# Ranking nanobody mutants against a PIN domain-containing protein

The target is a PIN domain-containing protein from Cyanobacteriota.

Target sequence: MKIPNSPIILDACCILNFYASDHFLEILLAINAQFYVTLVVQEKELQKLQKQKNNDNQEMNVLEIAIAQELLKVVDFESEEEAELFVNYAFQIDDGEAASCAIAVSRGWAIATDDRRAISFIKSEELSLEILSTLDLIKYWSEAANLDSLELREVLEVIRVEGRYVPHKSHPLHSWWETAINIS

Starting nanobody and first baseline, numbered sequentially along the chain: EVQLVESGGGLVQAGGSLRLFCAASGFTFSDIEMSWLRQAPGKRREWVALIRINGFTFYADSVKDRFTISRDNAKNTVSLQMNSLKPEDTAIYFCARATSDEDDDYPPVGLYWGQGTQVTVSS

Predicted complex (target, then binder):
């Protein structure tokens, strides 16, 4: 899989799984692309993470570090056209996915999402968005960082347990996941 | 249960003003992006205005500089001040919200909107 030459908007699920993996910064650093998250997603889905991080201290968590270092940038609507796209998409998908799609369509950016409803919507509406999955980015990072098979298995197991993530049987990387997570 | 109840519609002469209100309940209002939509007879529903949870506002070109959307998180209300009204503003106006994954046992994803309030602008 090739990383697009455009910026990539991460949905909440991707961010939460990277966070759960304990390799959030490493994944973002290994991929030569600018990552964004929408203000809608940050304000609604990620603020709970900042308040209820497992260490419970007020020091910067890894998400705040990624934003402060501009490895992950927050983006919002810049035009009435983007706001109109958001409202129109929100008829069929949730507001976080609608905001991500609106900005990606408006600016020609890629989107990273695992939400099957959002993916189906993108395809049925022929929005011409480049779509990446959490596993696309994890696989790319694992190869760029030269993770051995045991290191990769540990990362995927943490994502499975802590992120409560298992790829659907129809996911293009399902076979890769099954092989990698079952290494003995 | 999610409820959106619009009010304040009526008959007004061209050039006049009206203020619409939307009372919201059944969800955490301060966490939700709010919109006004409208639908004229025989036409598709169109977007009018959006107010973000952070207070930023956006408007359709046809209403920009004439309409003002605002929200009051303490009262769970969204308002639409409509000035310099034109006959083409005649429509049913709907208050709308986007769904989120945090909605209770209400599973459908999509935009929720109320019953609407009629605005009629006579020439």
């Amino acid at each position: 899989m090739k990383i697009p030459n455009s910026p990539i908007i991460l949905d909440a699920c991707c961010i939460l799984n990277f966070y759960a993996s304990d390799h959030f910064l490493e994944i973002l650093l290994a991929i030569n692309a600018q990552f964004y998250v929408t203000l809608v997603v940050q304000e609604k889905e990620l603020q709970k993470l900042q308040k209820q991080k497992n260490n419970d201290n007020q020091e910067m968590n890894v998400l705040e570090i990624a934003i402060a270092q501009e490895l992950l940038k927050v983006v919002d609507f810049e035009s009435e056209e983007e706001a109109e796209l958001f409202v129109n998409y929100a008829f069929q998908i949730d507001d976080g996915e609608a905001a991500s799609c609106a900005i990606a369509v408006s600016r020609g950016w890629a989107i990273a999402t695992d939400d099957r409803r959002a993916i189906s919507f993108i395809k049925s509406e022929e929005l011409s968005l480049e779509i990446l999955s959490t596993l696309d980015l994890i696989k790319y990072w694992s190869e760029a960082a030269n993770l051995d098979s045991l290191e990769l298995r540990e990362v995927l197991e943490v994502i499975r347990v802590e992120g409560r993530y298992v790829p659907h049987k129809s996911h293009p990387l399902h076979s890769w996941w099954e092989t990698a997570i079952n290494i003995s | 249960e999610v409820q959106l109840v619009e009010s304040g519609g009526g008959l007004v002469q061209a050039g006049g003003s009206l203020r619409l209100f939307c009372a919201a309940s059944g969800f955490t209002f301060s966490d939700i992006e709010m919109s006004w939509l409208r639908q004229a007879p025989g036409k598709r529903r169109e977007w009018v205005a959006l107010i973000r949870i952070n207070g930023f506002t956006f408007y359709a070109d046809s209403v920009k500089d004439r309409f003002t959307i605002s929200r009051d998180n303490a009262k769970n209300t969204v308002s639409l001040q409509m000035n310099s009204l034109k006959p083409e503003d005649t429509a049913i106006y709907f208050c709308a919200r986007a769904t989120s994954d945090e909605d209770d046992d209400y599973p459908p994803v999509g935009l929720y909107w109320g019953q609407g309030t009629q605005v009629t602008v006579s020439s």

Every structure and binding outcome here is a computed prediction, with no measurement behind it.

## Glu33Arg

I'm planning to introduce Glu33Arg in the nanobody's CDR1. What happens to binding?

Result: Predicted binding falls sharply, so the baseline stays. Glu33 rests against target Phe86, whereas the mutant cannot be placed reliably. A longer side chain of opposite charge may not fit here.

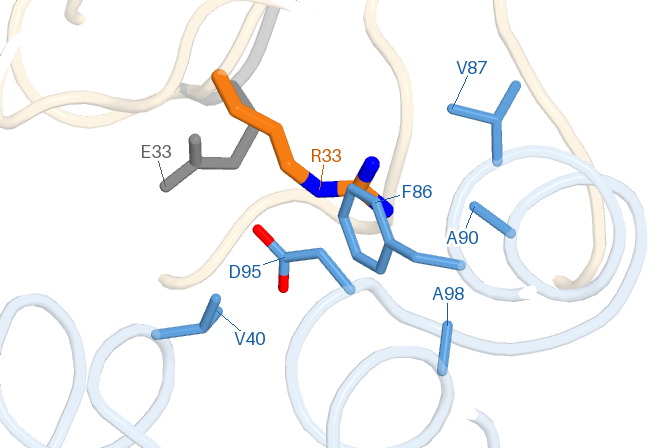
Glu33Arg is overlaid on the baseline pose near target Phe86 and Asp95, with the old side chain gray, the new one orange and target residues blue. The close-ups each come from a single predicted structure, whose polar contacts are dashed; the text goes by what most predictions agree on, which may be fewer bonds.

## Ile32Trp and Ala98Tyr

Can I order Ile32Trp with Ala98Tyr without worrying about losing binding?

Result: No, expect a large drop. Ile32 in CDR1 grazes target Lys44, and Ala98 in CDR3 lies against target Asp95. The mutant has no dependable pose. Either aromatic ring could be too bulky, but their effects cannot be separated.

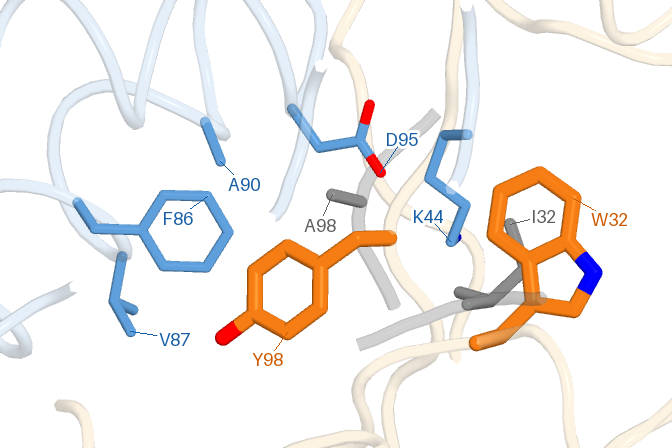
Ile32Trp and Ala98Tyr appear with target Lys44, Phe86 and Asp95.

## Phe58His

Would Phe58His disrupt binding to the target?

Result: Yes, modelled binding is badly disrupted. Phe58 in CDR2 nestles among target Phe77, Ser79, Glu80 and Ala83. With histidine, no convincing complex emerges, suggesting that a smaller, more polar ring covers this patch poorly.

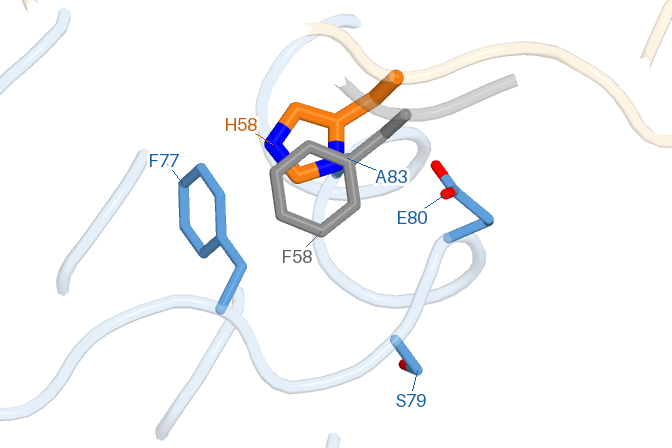
Phe58His is shown beside target Phe77, Ser79, Glu80 and Ala83.

## Asn54Lys and Val109Phe

What happens to binding if I introduce Asn54Lys and Val109Phe?

Result: Predicted binding decreases. Asn54 in CDR2 touches target Leu39, while Val109 in CDR3 meets target Ile93 and Arg117. Both replacements are larger and might crowd these neighbors, though the mutant's placement is too uncertain to tell.

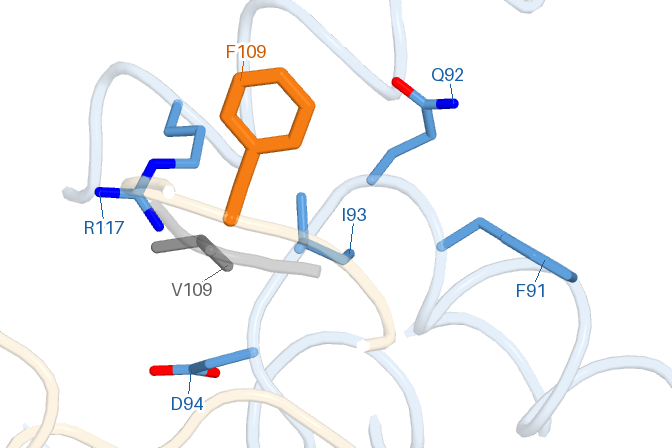
Val109Phe appears with target Phe91, Ile93 and Arg117.

## Tyr59Lys and Thr99Glu

Is it safe to order Tyr59Lys with Thr99Glu?

Result: No, binding is expected to drop steeply. Tyr59 in CDR2 only brushes target Glu80, and Thr99 in CDR3 shares a backbone hydrogen bond with target Asp95. The mutant lacks a reliable pose. Repulsion between Glu99 and target Asp94 and Asp95 is plausible, but Lys59 may contribute.

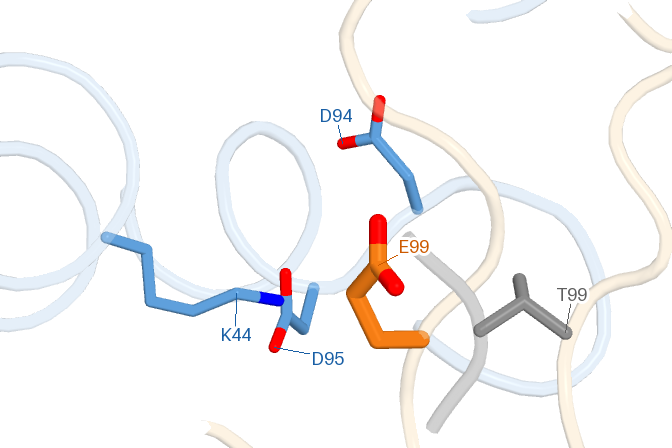
Thr99Glu is drawn with target Lys44, Asp94 and Asp95.

## Leu50Ile and Phe58Tyr

Would Leu50Ile and Phe58Tyr, both in CDR2, disrupt binding?

Result: Yes, severely, according to the prediction. Leu50 contacts target Phe77, Ala83 and Phe86, sharing the first two with the nanobody's Phe58. No trustworthy pose remains, so this patch may be sensitive to shifted branching, an added hydroxyl or both.

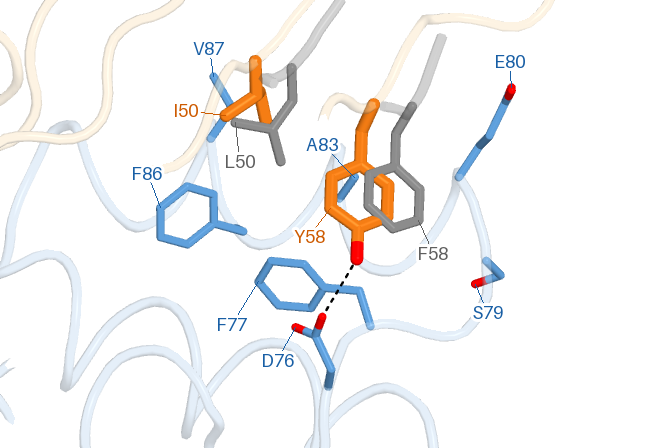
Leu50Ile and Phe58Tyr appear with target Phe77, Ala83 and Phe86.

## Tyr59Phe and Ala98Leu

I'm planning Tyr59Phe with Ala98Leu. How does binding respond?

Result: Predicted binding increases, and this mutant becomes the baseline. Where Ala98 meets target Asp95, Leu98 reaches target Phe86 and Ala90, plausibly better partners for a nonpolar side chain. Position 59 goes from a glancing contact to a backbone hydrogen bond with target Glu80. Either change could supply the gain.

Elsewhere in the nanobody, Ile53 trades target Glu43 for Lys44, and Leu50 loses target Phe77 and Ala83.

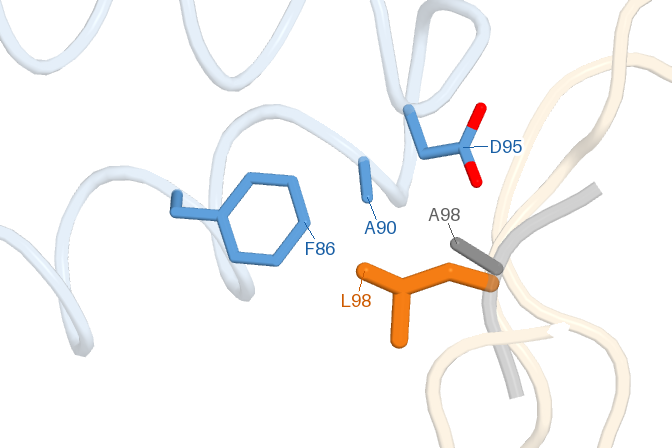
Ala98Leu is shown with target Phe86, Ala90 and Asp95.

## Arg52Thr

Can I order Arg52Thr and count on keeping binding?

Result: No, computed binding is far weaker. Arg52 in CDR2 forms a salt bridge with target Asp76 and leans on target Phe77. The mutant's pose is unresolved, but short, neutral threonine cannot make that bridge.

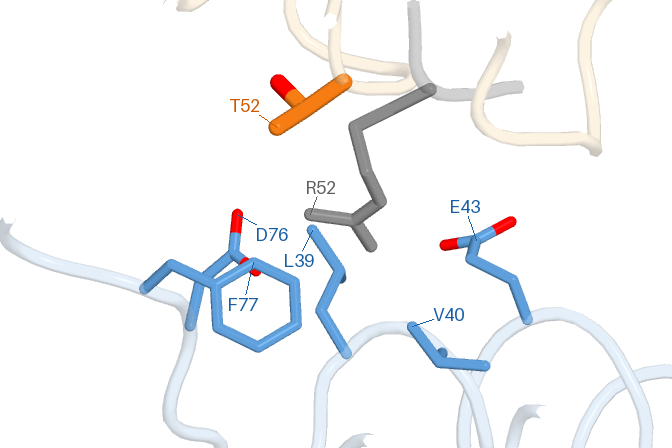
Arg52Thr appears with target Glu43, Asp76 and Phe77.

## Phe58Thr

Would Phe58Thr interfere with binding?

Result: Yes, the predicted loss is large. In this baseline, Phe58 covers target Phe77, Glu80 and Ala83. Threonine yields no credible complex, probably because it offers too little nonpolar surface to replace the ring.

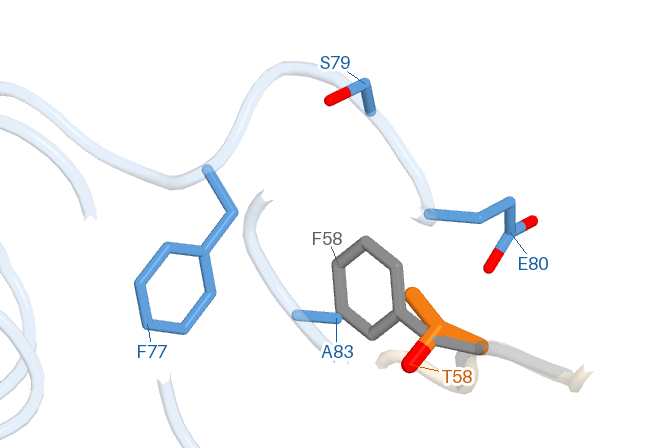
Phe58Thr is overlaid on the baseline pose beside target Phe77, Glu80 and Ala83.

## Leu50Glu and Phe56Arg

Suppose I introduce Leu50Glu and Phe56Arg. What happens to binding?

Result: Modelled binding decreases greatly. Leu50 now sits against target Phe86 and Val87, while Phe56 in CDR2 skims target Asp76. The mutant cannot be positioned with confidence. Burying glutamate against hydrophobic residues is a likely cost, though this pair does not isolate it.

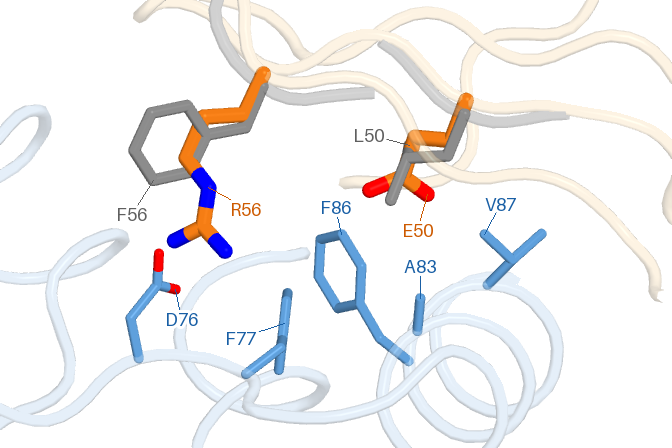
Leu50Glu and Phe56Arg are overlaid on the baseline pose near target Asp76, Phe86 and Val87.

## Phe58Pro and Thr99Ala

Can I order Phe58Pro with Thr99Ala without risking binding?

Result: No, expect much weaker binding. Proline removes the ring facing target Phe77, Glu80 and Ala83. Alanine removes the hydroxyl of Thr99, which now hydrogen-bonds to the backbone of target Ala90. Either loss could explain why no clear pose emerges.

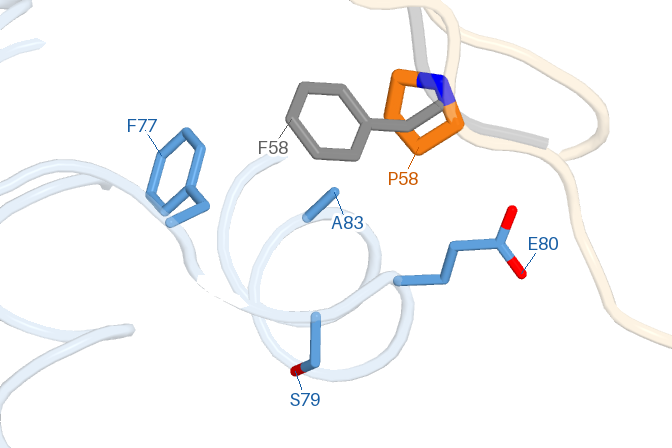
Phe58Pro is drawn with target Phe77, Glu80 and Ala83.

## Gly110Leu

Would Gly110Leu in CDR3 disrupt binding?

Result: Yes, predicted binding suffers heavily. Gly110 makes a backbone-to-backbone hydrogen bond with target Phe91, and the mutant has no well-defined placement. That close approach may need glycine's small size or flexibility.

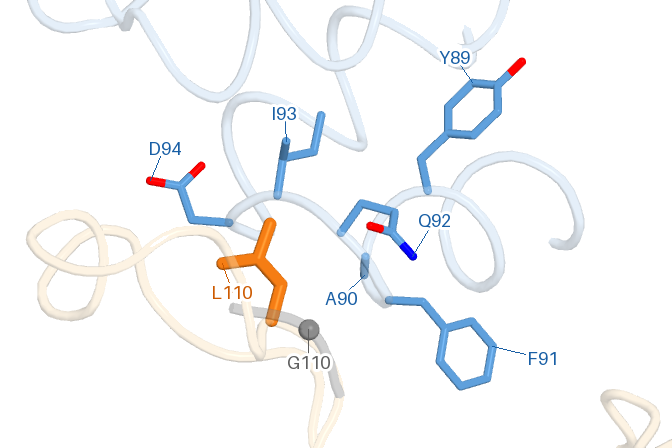
Gly110Leu is overlaid on the baseline pose near target Ala90, Phe91 and Gln92.

## Asp31Ser

I'm planning Asp31Ser in CDR1. What happens to binding?

Result: Computed binding increases, and Ser31 joins the baseline. Both residues hydrogen-bond to target Lys44 through their backbone. Elsewhere, the nanobody's Leu98 gains contact with target Phe91, and its Asp101 approaches the like-charged target Asp95. These mixed shifts do not clearly explain the gain.

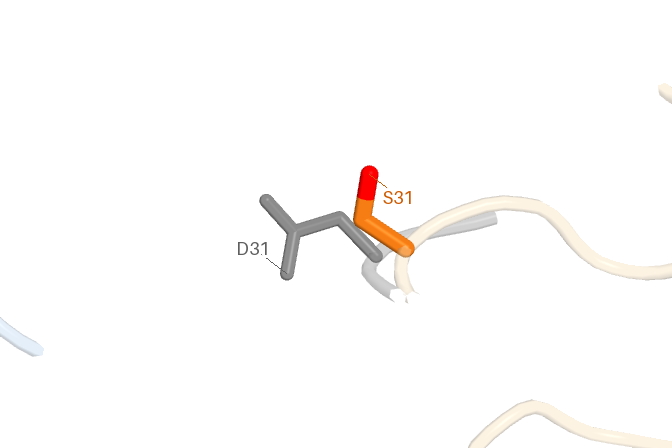
Asp31Ser is shown with no target residue close enough to draw.

## Phe56Arg and Tyr106Pro

Can I order Phe56Arg with Tyr106Pro without worrying about losing binding?

Result: Yes, binding is predicted to improve, and both changes enter the baseline. Phe56 hardly reaches target Asp76, but Arg56 forms a salt bridge with it and hydrogen-bonds to the backbone of target Phe77. In CDR3, Pro106 makes no lasting contact, giving up tyrosine's contacts with target Ile93, Asp94 and Arg117.

The nanobody's Arg52 also gains a salt bridge with target Glu43, and its Asp101 leaves target Asp95. Better charge pairing may outweigh the lost packing, though this mutant alone cannot credit either change.

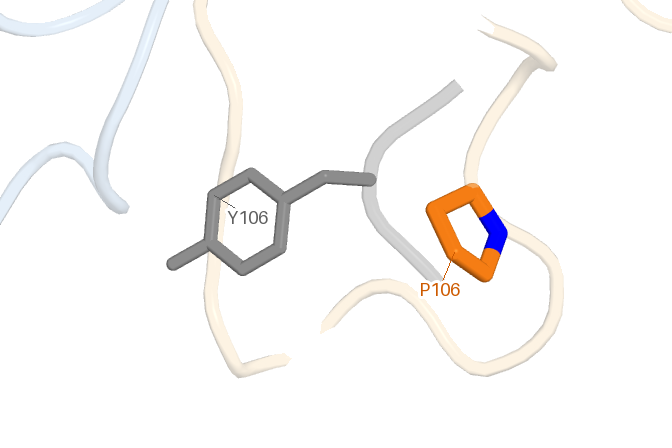
Tyr106Pro is shown with the previous nanobody overlaid on the new pose and no target residue close enough to draw.

## Arg56Phe

Would Arg56Phe, with Pro106 kept, disrupt binding?

Result: Yes, modelled binding is far weaker, so Arg56 stays. Phenylalanine replaces the bonds to target Asp76 and Phe77 with a faint touch on Asp76. The nanobody's Asn54 loses its hydrogen bond to target Glu43, although Phe59 regains one to target Glu80. This single reversal suggests that arginine's polar contacts matter in their own right.

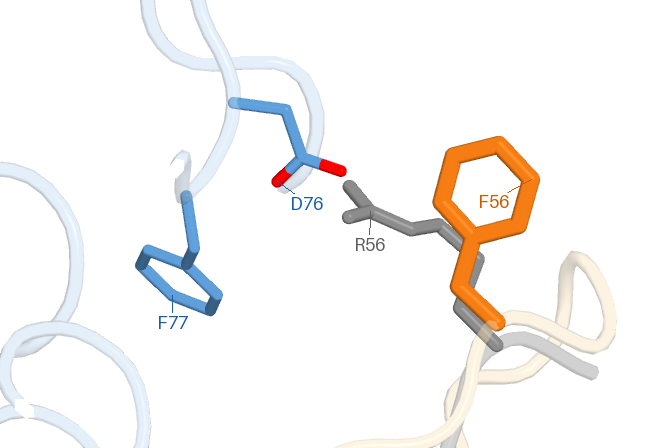
Arg56Phe appears beside target Asp76 and Phe77.

## Arg52Tyr and Thr99Lys

What happens to binding if I combine Arg52Tyr and Thr99Lys?

Result: Predicted binding falls a long way. Tyr52 touches target Val40, Phe77 and Phe86 and hydrogen-bonds to Asp76, but forfeits both of arginine's salt bridges. Lys99 gains a salt bridge with target Asp94, yet loses the hydrogen bond to Ala90 and nears the target's positive Arg117. The nanobody's Asn54 also loses its bond to target Glu43. The new contacts apparently fail to repay these costs.

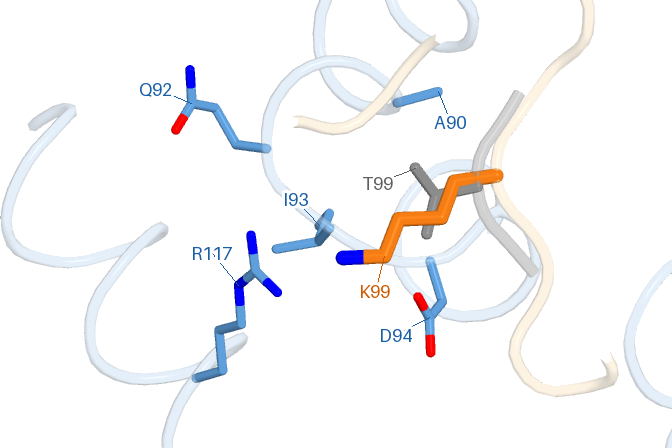
Thr99Lys is drawn with target Ala90, Asp94 and Arg117.

## Leu98Gln

Can I order Leu98Gln and expect binding to hold?

Result: No, computed binding drops, so Leu98 stays. Glutamine retains contact with target Phe86 and Ala90 but loses Val87. Its polar amide probably suits this hydrophobic surface less well than leucine does.

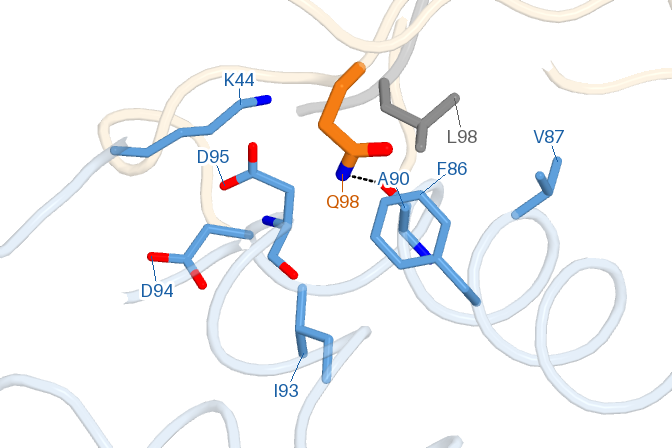
Leu98Gln appears with target Phe86, Val87 and Ala90.

## What this target wants from a binder

The best design carries Asp31Ser, Phe56Arg, Tyr59Phe, Ala98Leu and Tyr106Pro. It ranks far above the start and has a confidently predicted interface.

Final sequence: EVQLVESGGGLVQAGGSLRLFCAASGFTFSSIEMSWLRQAPGKRREWVALIRINGRTFFADSVKDRFTISRDNAKNTVSLQMNSLKPEDTAIYFCARLTSDEDDDPPPVGLYWGQGTQVTVSS

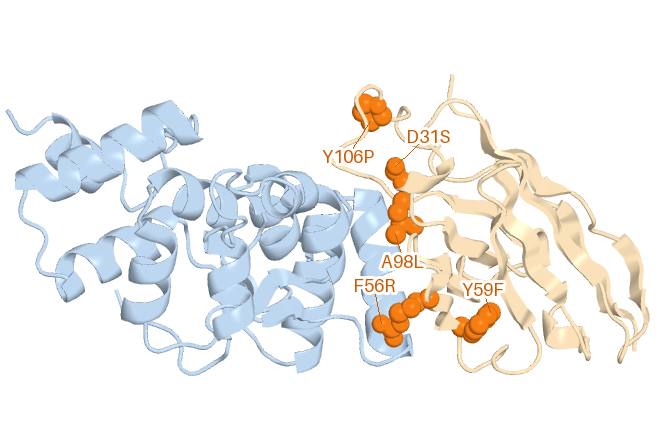
The whole complex shows the target in pale blue, the nanobody in pale orange and the side chains that differ from the start as orange spheres.

The predictions favor nonpolar side chains against the target's helical surface from Ala83 to Phe91. The nanobody's Leu50 and Leu98 cover target Phe86 and Val87, with framework Trp47 alongside, while its Leu37, Tyr112 and Trp113 gather around target Phe91. Phenylalanine is preferred at nanobody position 58, against target Phe77 and Ala83.

Beside this core, they favor arginine at nanobody positions 52 and 56, both pairing with target Asp76 and the former also with Glu43. They also favor keeping the nanobody's Gly110 and its Glu33, which ends up paired with target Lys44. Its Thr99 and Leu50 look worth retaining, though each is only changed alongside another residue.

On this predicted evidence, avoid giving the nanobody smaller or more polar residues at 58, neutral residues at 52 or 56, arginine at 33, a polar amide at 98 or bulk at 110.